Q: A methionine at the very tip of the chain sits in the binding site of this target, a bacterial four helix bundle protein.

The target is: MKYTELEVWLETRKLTNLVYNKTKVFPKEEVYGLTNQIRRCAVSIPSNIAEGIGRQSSKETLHFLHISRGSLYELETQFYLSLDQNYMSANDFEIIINQIETCKK

The starting minibinder is: SAEEMRRFAQKAAGQLILLAIRAGGVTNDGQRAAHIRKIDGVIGNVESALKNRASELTPATRAALETILAALKELRAAVAQ

The predicted pose of the binder on its target:
């Protein structure tokens, strides 16, 4: 089974690309702080979907899918925090939140 | 055909992933019942394929569907709590 053909995985891959693009404007002081944390969190979402689909145990499959779900909510929280710090425009925040919601559908 | 069943298994995997992700958004009894109903729909489709289209399943596709089915049932039990 090829996880690279799954629409949900492709949408989370798109989210990751969008996250990297929208965090380029974050302050340099965050490069090893919030920016790094956000980008690692974004990468974990498609990574854990791929890991779960590669397992032959239902418990392991669900374990990785639950990690991916947790990362998606963590990412959402991190962008709310970024908005509070005025690190991104309201428009860019909406773009990210809409893609996060797409990954949930 | 074997190719049709392979694509069916990919669709079922995608449905499992989305149902697992959306379980985190269940916050009330109405949403819980609706989520269980969606899970049960996918379970029924996978069980039907395993029973009624067994001759079209490669060993790899059968194993994938059996793993997906078990994961769906485990997810259902967790959501029903």
């Amino acid at each position: 089974m090829k996880y690279t053909e799954l629409e949900v995985w492709l949408e989370t891959r798109k989210l990751t690309n969008l996250v990297y693009n929208k965090t380029k404007v974050f302050p340099k002081e965050e490069v090893y702080g919030l920016t790094n944390q956000i980008r690692r969190c974004a990468v974990s979402i498609p990574s854990n979907i791929a890991e779960g689909i590669g397992r032959q145990s239902s418990k392991e499959t669900l374990h990785f899918l639950h990690i991916s779900r947790g990362s998606l909510y963590e990412l959402e929280t991190q962008f709310y925090l970024s908005l509070d710090q005025n690190y991104m425009s309201a428009n860019d925040f909406e773009i990210i939140i809409n893609q996060i919601e797409t990954c949930k559908k | 055909s074997a190719e049709e069943m392979r694509r069916f298994a990919q669709k079922a995997a995608g449905q499992l992933i989305l149902l697992a992700i959306r379980a985190g958004g269940v916050t009330n009894d109405g949403q819980r019942a609706a989520h269980i109903r969606k899970i049960d729909g996918v379970i029924g489709n996978v069980e039907s394929a395993l029973k009624n289209r067994a001759s079209e399943l490669t060993p790899a596709t059968r194993a994938a569907l059996e793993t997906i089915l078990a994961a769906l049932k485990e997810l259902r039990a967790a959501v029903a709590q």

How do they fit together?

A: Every structure and binding effect here, however plausible, is a prediction rather than a measurement. On binder helix 1, Ala13 rests on that methionine, Met1, while Ile17 nestles among target Val8, Ile49, Ile53 and Leu65. Binder Arg6 and Gln10 make polar contacts with target Glu5. On binder helix 3, Thr67, Ala71 and Glu74 run along target Gln56, Ser58 and Leu62.

Q: Judge the I17W variant: does predicted binding drop?

A: Yes, it drops sharply, so the starting design stays. Isoleucine fits the hydrophobic patch around target Ile49 and Leu65, whereas the tryptophan variant cannot be placed reliably. Its double ring is probably too large for the space.

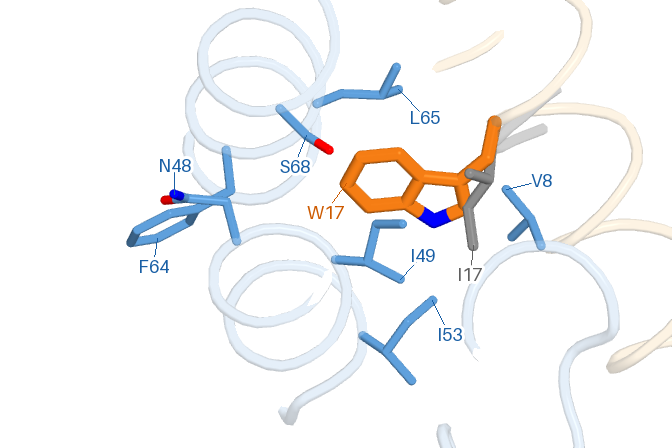
I17W, with the old side chain gray, the new one orange, and target residues including Val8, Ile49, Ile53 and Leu65 blue. In every panel, a dashed line is a polar contact in that particular model; the description keeps to bonds found in a majority of the models.

Q: Is the A71K variant predicted to be the better binder?

A: No, it is predicted to be far worse. Binder Ala71 lies against target Ser58 and Leu62, and with lysine no dependable binding arrangement emerges. A long, charged side chain may not fit where the helices approach closely.

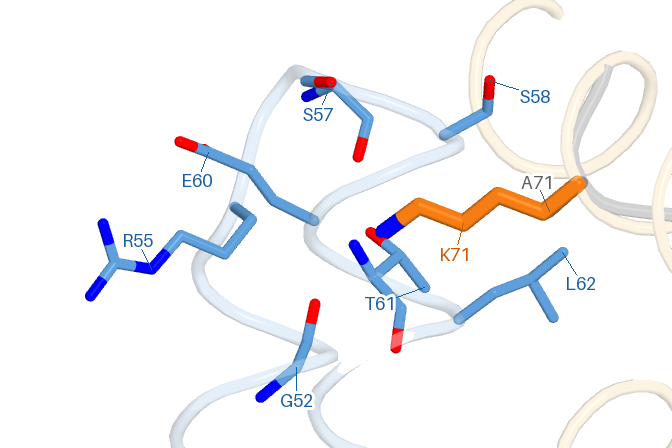
A71K overlaid on the earlier pose, beside target Ser58, Thr61 and Leu62.

Q: I'm curious whether A71E leaves the target bound more firmly.

A: No, much less firmly in the prediction. The binder's placement is again uncertain. Since both charges fare badly here, the likelier problem is size, or the cost of burying a charge.

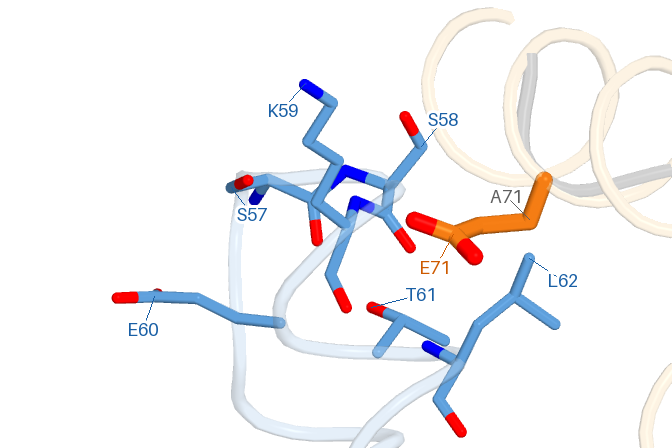
A71E overlaid on the earlier pose, beside target Ser58, Lys59 and Leu62.

Q: Is the binder worse after L18R?

A: No, it is predicted to bind better, and becomes the best design so far. On helix 1, arginine keeps leucine's contacts with target Val8 and Lys105. Its charged tip adds a salt bridge to target Glu11 and a hydrogen bond to the Lys105 backbone, which plausibly explains the gain.

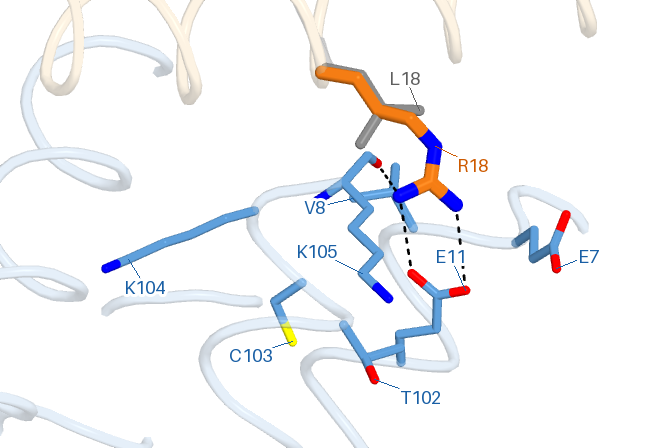
L18R among target Val8, Glu11 and Lys105.

Q: Is the variant with G14W, R22E, T67Y and A71I a poorer binder than the best design so far?

A: Yes, a far poorer one by prediction, with no trustworthy placement. Beforehand, binder Gly14 grazes target Leu6, binder Arg22 and Thr67 hydrogen-bond to the backbones of target Lys104 and Gln56, and binder Ala71 meets target Ser58 and Leu62. Added bulk or the charge reversal could disrupt these, but no single substitution can be blamed.

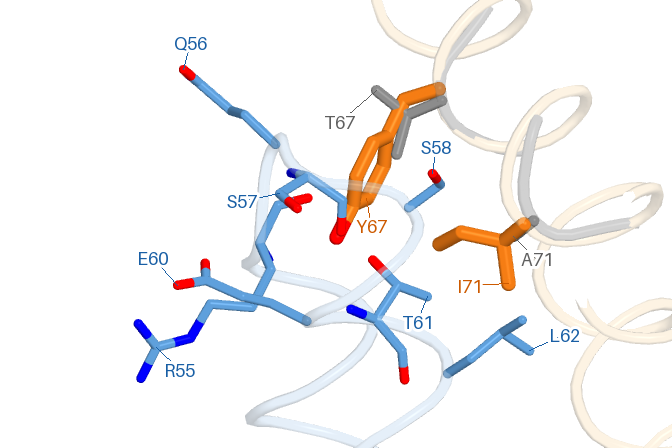
T67Y and A71I overlaid on the earlier pose, near target Gln56, Ser58 and Leu62.

Q: Judge A71Y: does binding drop?

A: Yes, computed binding drops steeply, and the complex is poorly defined. Tyrosine is uncharged yet fares like lysine and glutamate, suggesting that room beside target Ser58 and Leu62 is the constraint.

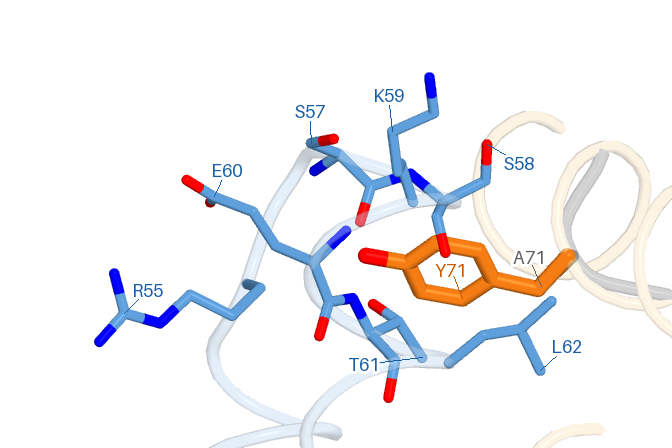
A71Y overlaid on the earlier pose, beside target Ser58, Thr61 and Leu62.

Q: Is E74S predicted to give the better binder?

A: No, predicted worse. Binder Glu74 hydrogen-bonds to target Ser58 and leans on Leu62, while serine only brushes Leu62. It seems too short for the job, and a new contact between binder Ile21 and target Arg69 does not compensate.

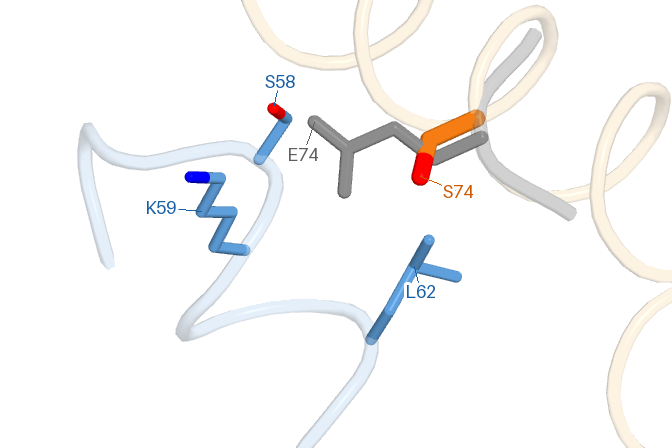
E74S facing target Ser58, Lys59 and Leu62.

Q: Does G24V leave the target bound more firmly than the best design so far does?

A: No, less firmly, as modelled. Binder Gly24, on helix 1, scarcely reaches target Arg69 and Tyr73. Valine presses against both, and binder Ile21 also gains contact with Arg69, so the contacts do not explain the loss.

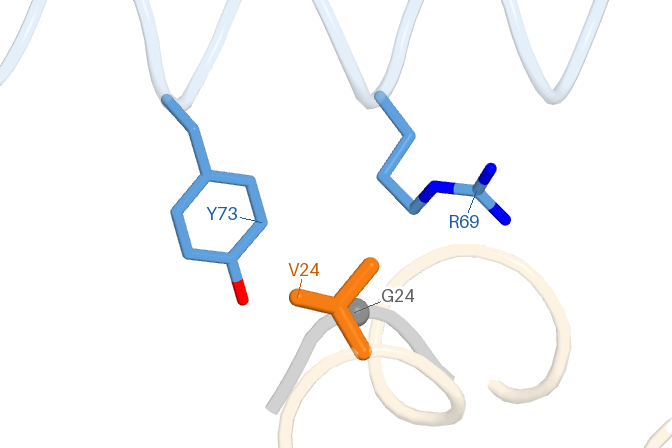
G24V beside target Arg69 and Tyr73.

Q: Is the binder worse after T67F?

A: Yes, it is expected to bind far worse. Binder Thr67 hydrogen-bonds to the backbone of Gln56 in a target loop, and the phenylalanine variant has no reliable placement. The ring cannot make that bond and may crowd the loop.

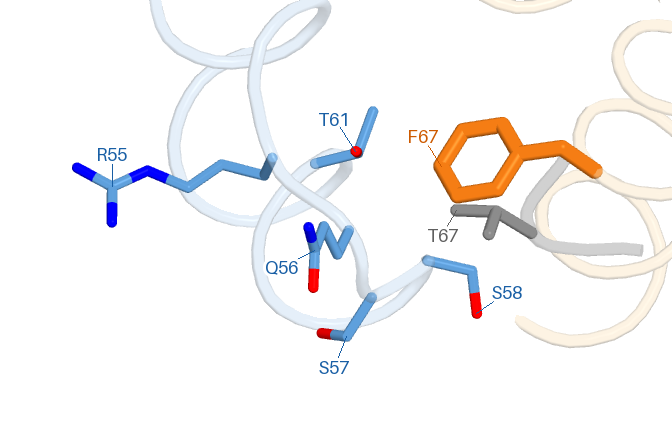
T67F overlaid on the earlier pose, near target Gln56, Ser57 and Ser58.

Q: Is the A20V variant a poorer binder?

A: No, it is predicted to be a far better one, and A20V joins L18R in the best design so far. On helix 1, alanine touches target Leu65 and makes a backbone hydrogen bond to Arg69. Valine gives up that bond but covers both Leu65 and His66, probably filling spare room with nonpolar surface. Elsewhere, binder Arg18 gains hydrogen bonds to the backbones of target Thr102 and Cys103, and the binder's Ile21 backbone bonds to target Tyr73, although binder Leu75 leaves target Leu62.

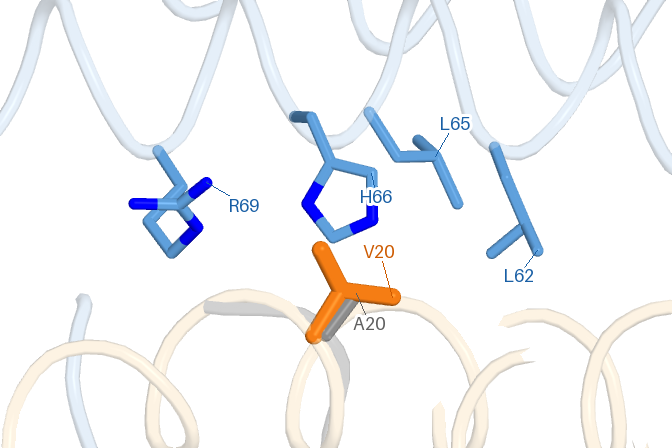
A20V among target Leu62, Leu65, His66 and Arg69.

Q: Judge R18L, which restores the leucine: does binding drop?

A: No, predicted binding holds steady, and binder Arg18 stays. Leucine loses the salt bridge to target Glu11 and the backbone hydrogen bonds, but lies against target Val8, Lys104 and Lys105. Arginine's earlier advantage apparently depends on context: with Val20 in the binder, packing seems sufficient.

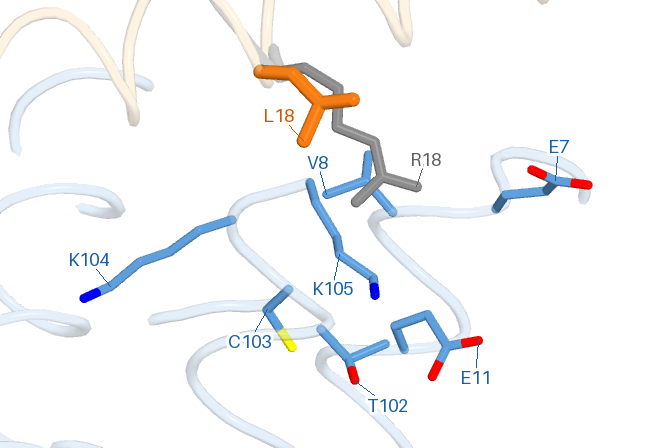
R18L among target Val8, Glu11, Lys104 and Lys105.

Q: Is the G24E variant predicted to be the better binder?

A: No, predicted comparable, and it is not kept. Where glycine makes little contact, glutamate forms a salt bridge with target Arg69 and rests on Tyr73. However, binder Arg22 loses its bond to the target's Lys104 backbone and its packing against Lys105, so gains and losses may cancel.

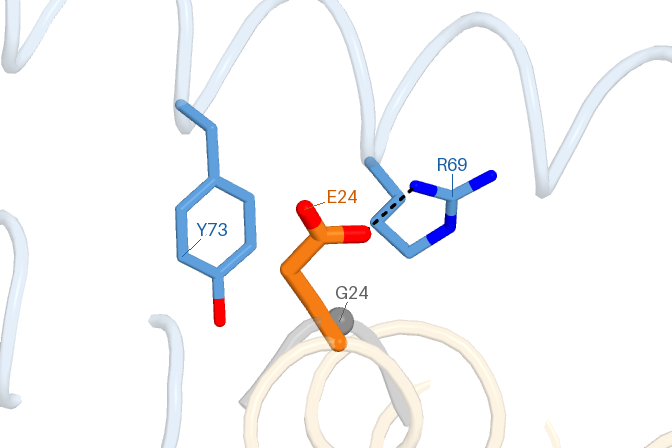
G24E beside target Arg69 and Tyr73.

Q: I wonder whether Q10V, I17V, R18Y and T67L together hold the target more firmly.

A: No, about as firmly in the prediction, so this set is not carried forward. Binder Val10 loses the hydrogen bond to target Glu5 but picks up Met1, and binder Val17 no longer reaches target Ile53. Binder Tyr18 trades polar bonds for wider packing along target Cys103 to Lys105, as binder Leu67 does along target Gln56 to Ser58. Individual effects are hidden, but threonine's hydrogen bond appears dispensable in this combination.

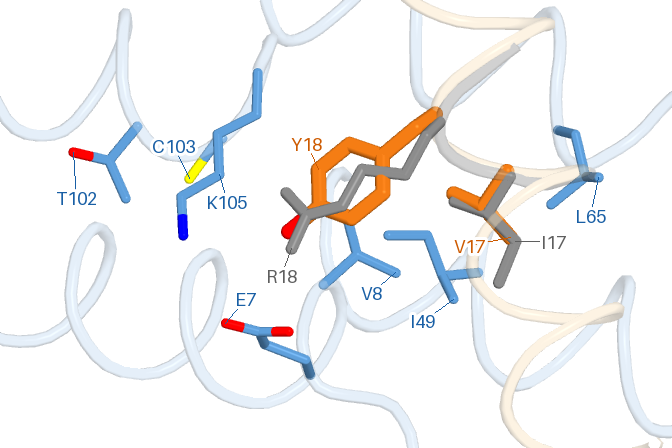
R18Y and I17V near target Val8, Ile49, Leu65 and Lys105.

Q: Is the binder worse after A64M?

A: No, it is modelled to bind about the same, and alanine stays. Binder Ala64, on helix 3, only skims target Met1, while methionine settles against it. That extra nonpolar contact seems to add little.

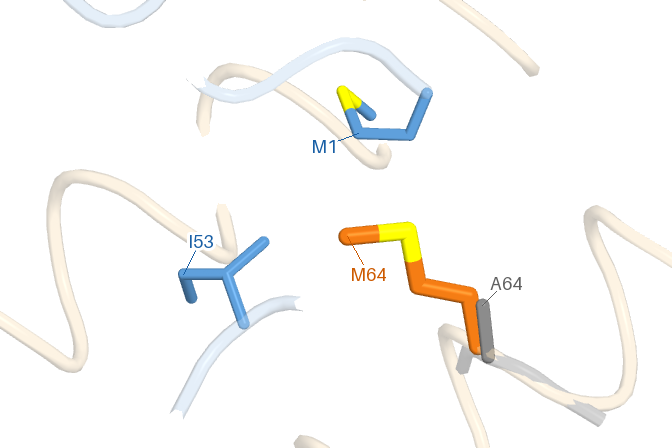
A64M next to target Met1 and Ile53.

Q: Is I17M a poorer binder than the best design so far?

A: Yes, a poorer one by prediction. Methionine keeps contact with target Val8, Ile49 and Leu65 but exchanges Ile53 for Ser68, while binder Val20 gains target Arg69. The variant with valine at binder position 17 also loses Ile53 yet holds level, so methionine's flexible, unbranched shape may matter more than that contact.

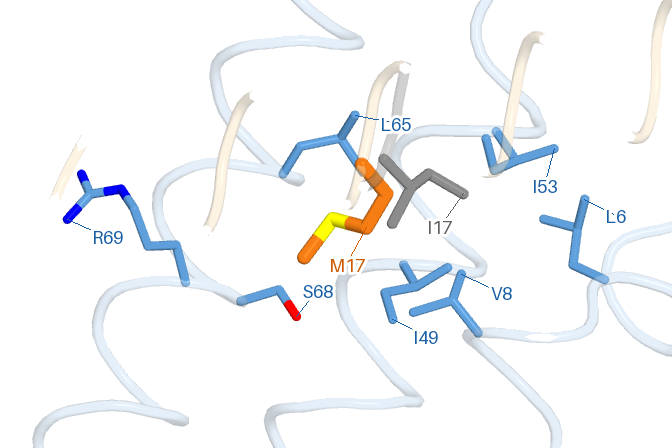
I17M among target Val8, Ile49, Ile53, Leu65 and Ser68.

Q: Judge the E74K variant: does binding drop?

A: Yes, predicted binding falls a long way. Glutamate engages target Ser58 and Leu62, whereas lysine leaves the binder without a convincing position. Lysine's side chain cannot accept a hydrogen bond, and nearby target Lys59 may repel it.

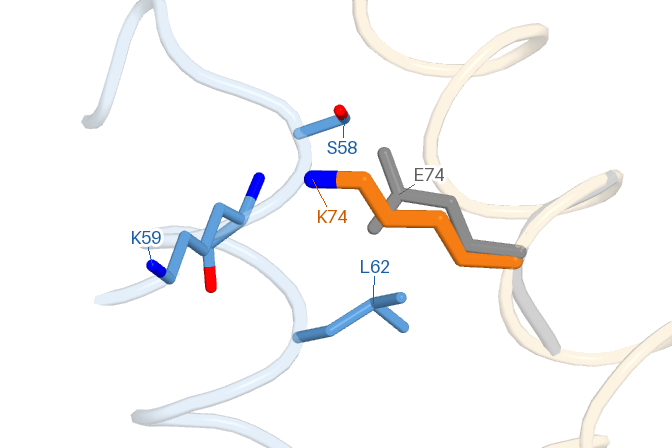
E74K overlaid on the earlier pose, facing target Ser58, Lys59 and Leu62.

Q: Is the variant with V20Q, R22E, T67N and E74V predicted to be better?

A: No, predicted far worse, despite new hydrogen bonds. Binder Gln20 bonds to target His66 and Arg69, and binder Asn67 to target Thr61 and the backbones of Arg55 and Ser58. Meanwhile, binder Glu22 nearly lets go of target Lys104 and Lys105, binder Val74 cannot bond to target Ser58, and binder Ile21 loses its bond to target Tyr73. These losses, or the cost of stripping water from polar groups, may dominate, though no substitution is isolated.

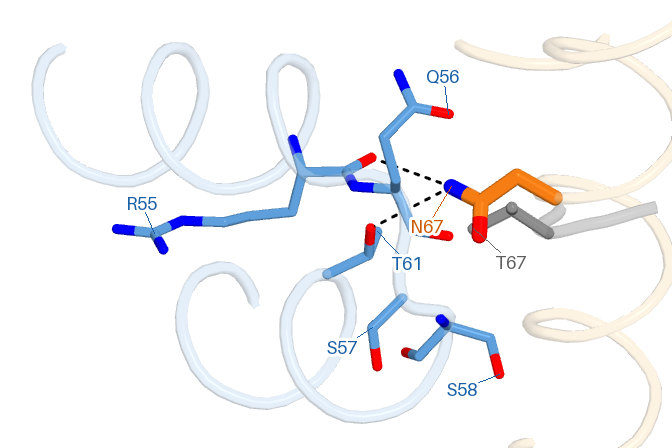
T67N beside target Arg55, Gln56, Ser58 and Thr61.

Q: Do Q10V, R18L, A23S and A64K leave the target bound more firmly than the best design so far does?

A: Yes, more firmly as computed, and all are kept. Binder Val10 exchanges a hydrogen bond to target Glu5 for contact with Met1. Binder Leu18 gives up arginine's polar bonds and lies against target Val8, Lys104 and Lys105. Binder Ser23 grazes target His66 and Arg69, where alanine has no steady contact. Binder Lys64 stretches along target Met1 and hydrogen-bonds to the backbones of Ile53 and Arg55, which neither alanine nor methionine does. That is an appealing explanation, but the credit belongs to the whole set.

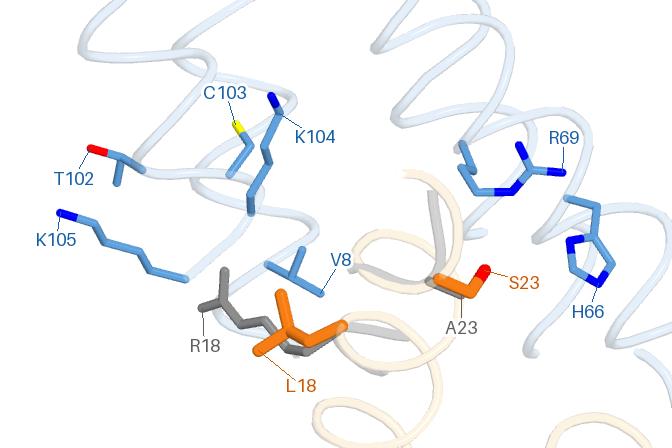
R18L and A23S with target Val8, His66, Arg69, Lys104 and Lys105.

Q: Which design is best overall?

A: That last variant, which carries Q10V, A20V, A23S and A64K relative to the start and is predicted to bind far better than the starting design.

Its sequence is: SAEEMRRFAVKAAGQLILLVIRSGGVTNDGQRAAHIRKIDGVIGNVESALKNRASELTPATRAKLETILAALKELRAAVAQ

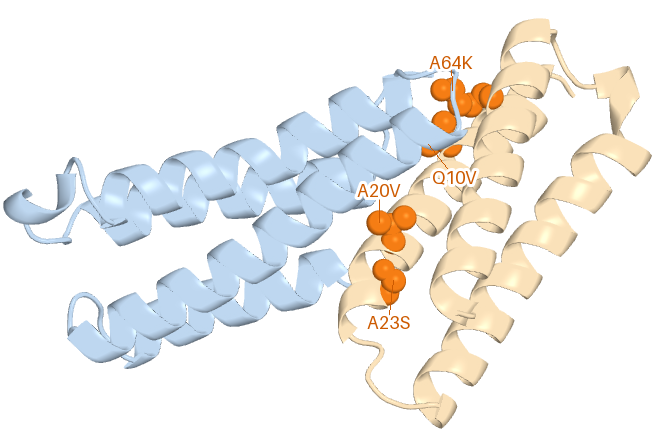
The final complex, with the target pale blue, the binder pale orange and side chains that differ from the start as orange spheres.

Q: What does this target want from a binder?

A: On binder helix 1, the predictions favor compact, branched hydrophobic residues: isoleucine at 17, against target Val8, Ile49, Ile53 and Leu65, and valine at 20, against target Leu65 and His66. With that valine present, binder position 18 accepts leucine or arginine. Binder Arg6 and Arg22 flank this core with polar contacts.

On binder helix 3, they favor a small alanine at 71 and a glutamate at 74 that reaches target Ser58. Binder Lys64 is favored as part of a set with Val10, Leu18 and Ser23. They argue against tryptophan or methionine at binder position 17, valine at 24, phenylalanine at 67, large side chains at 71, and serine or lysine at 74. Extra contacts alone do not ensure better predicted binding, and fitting the available space appears to matter more.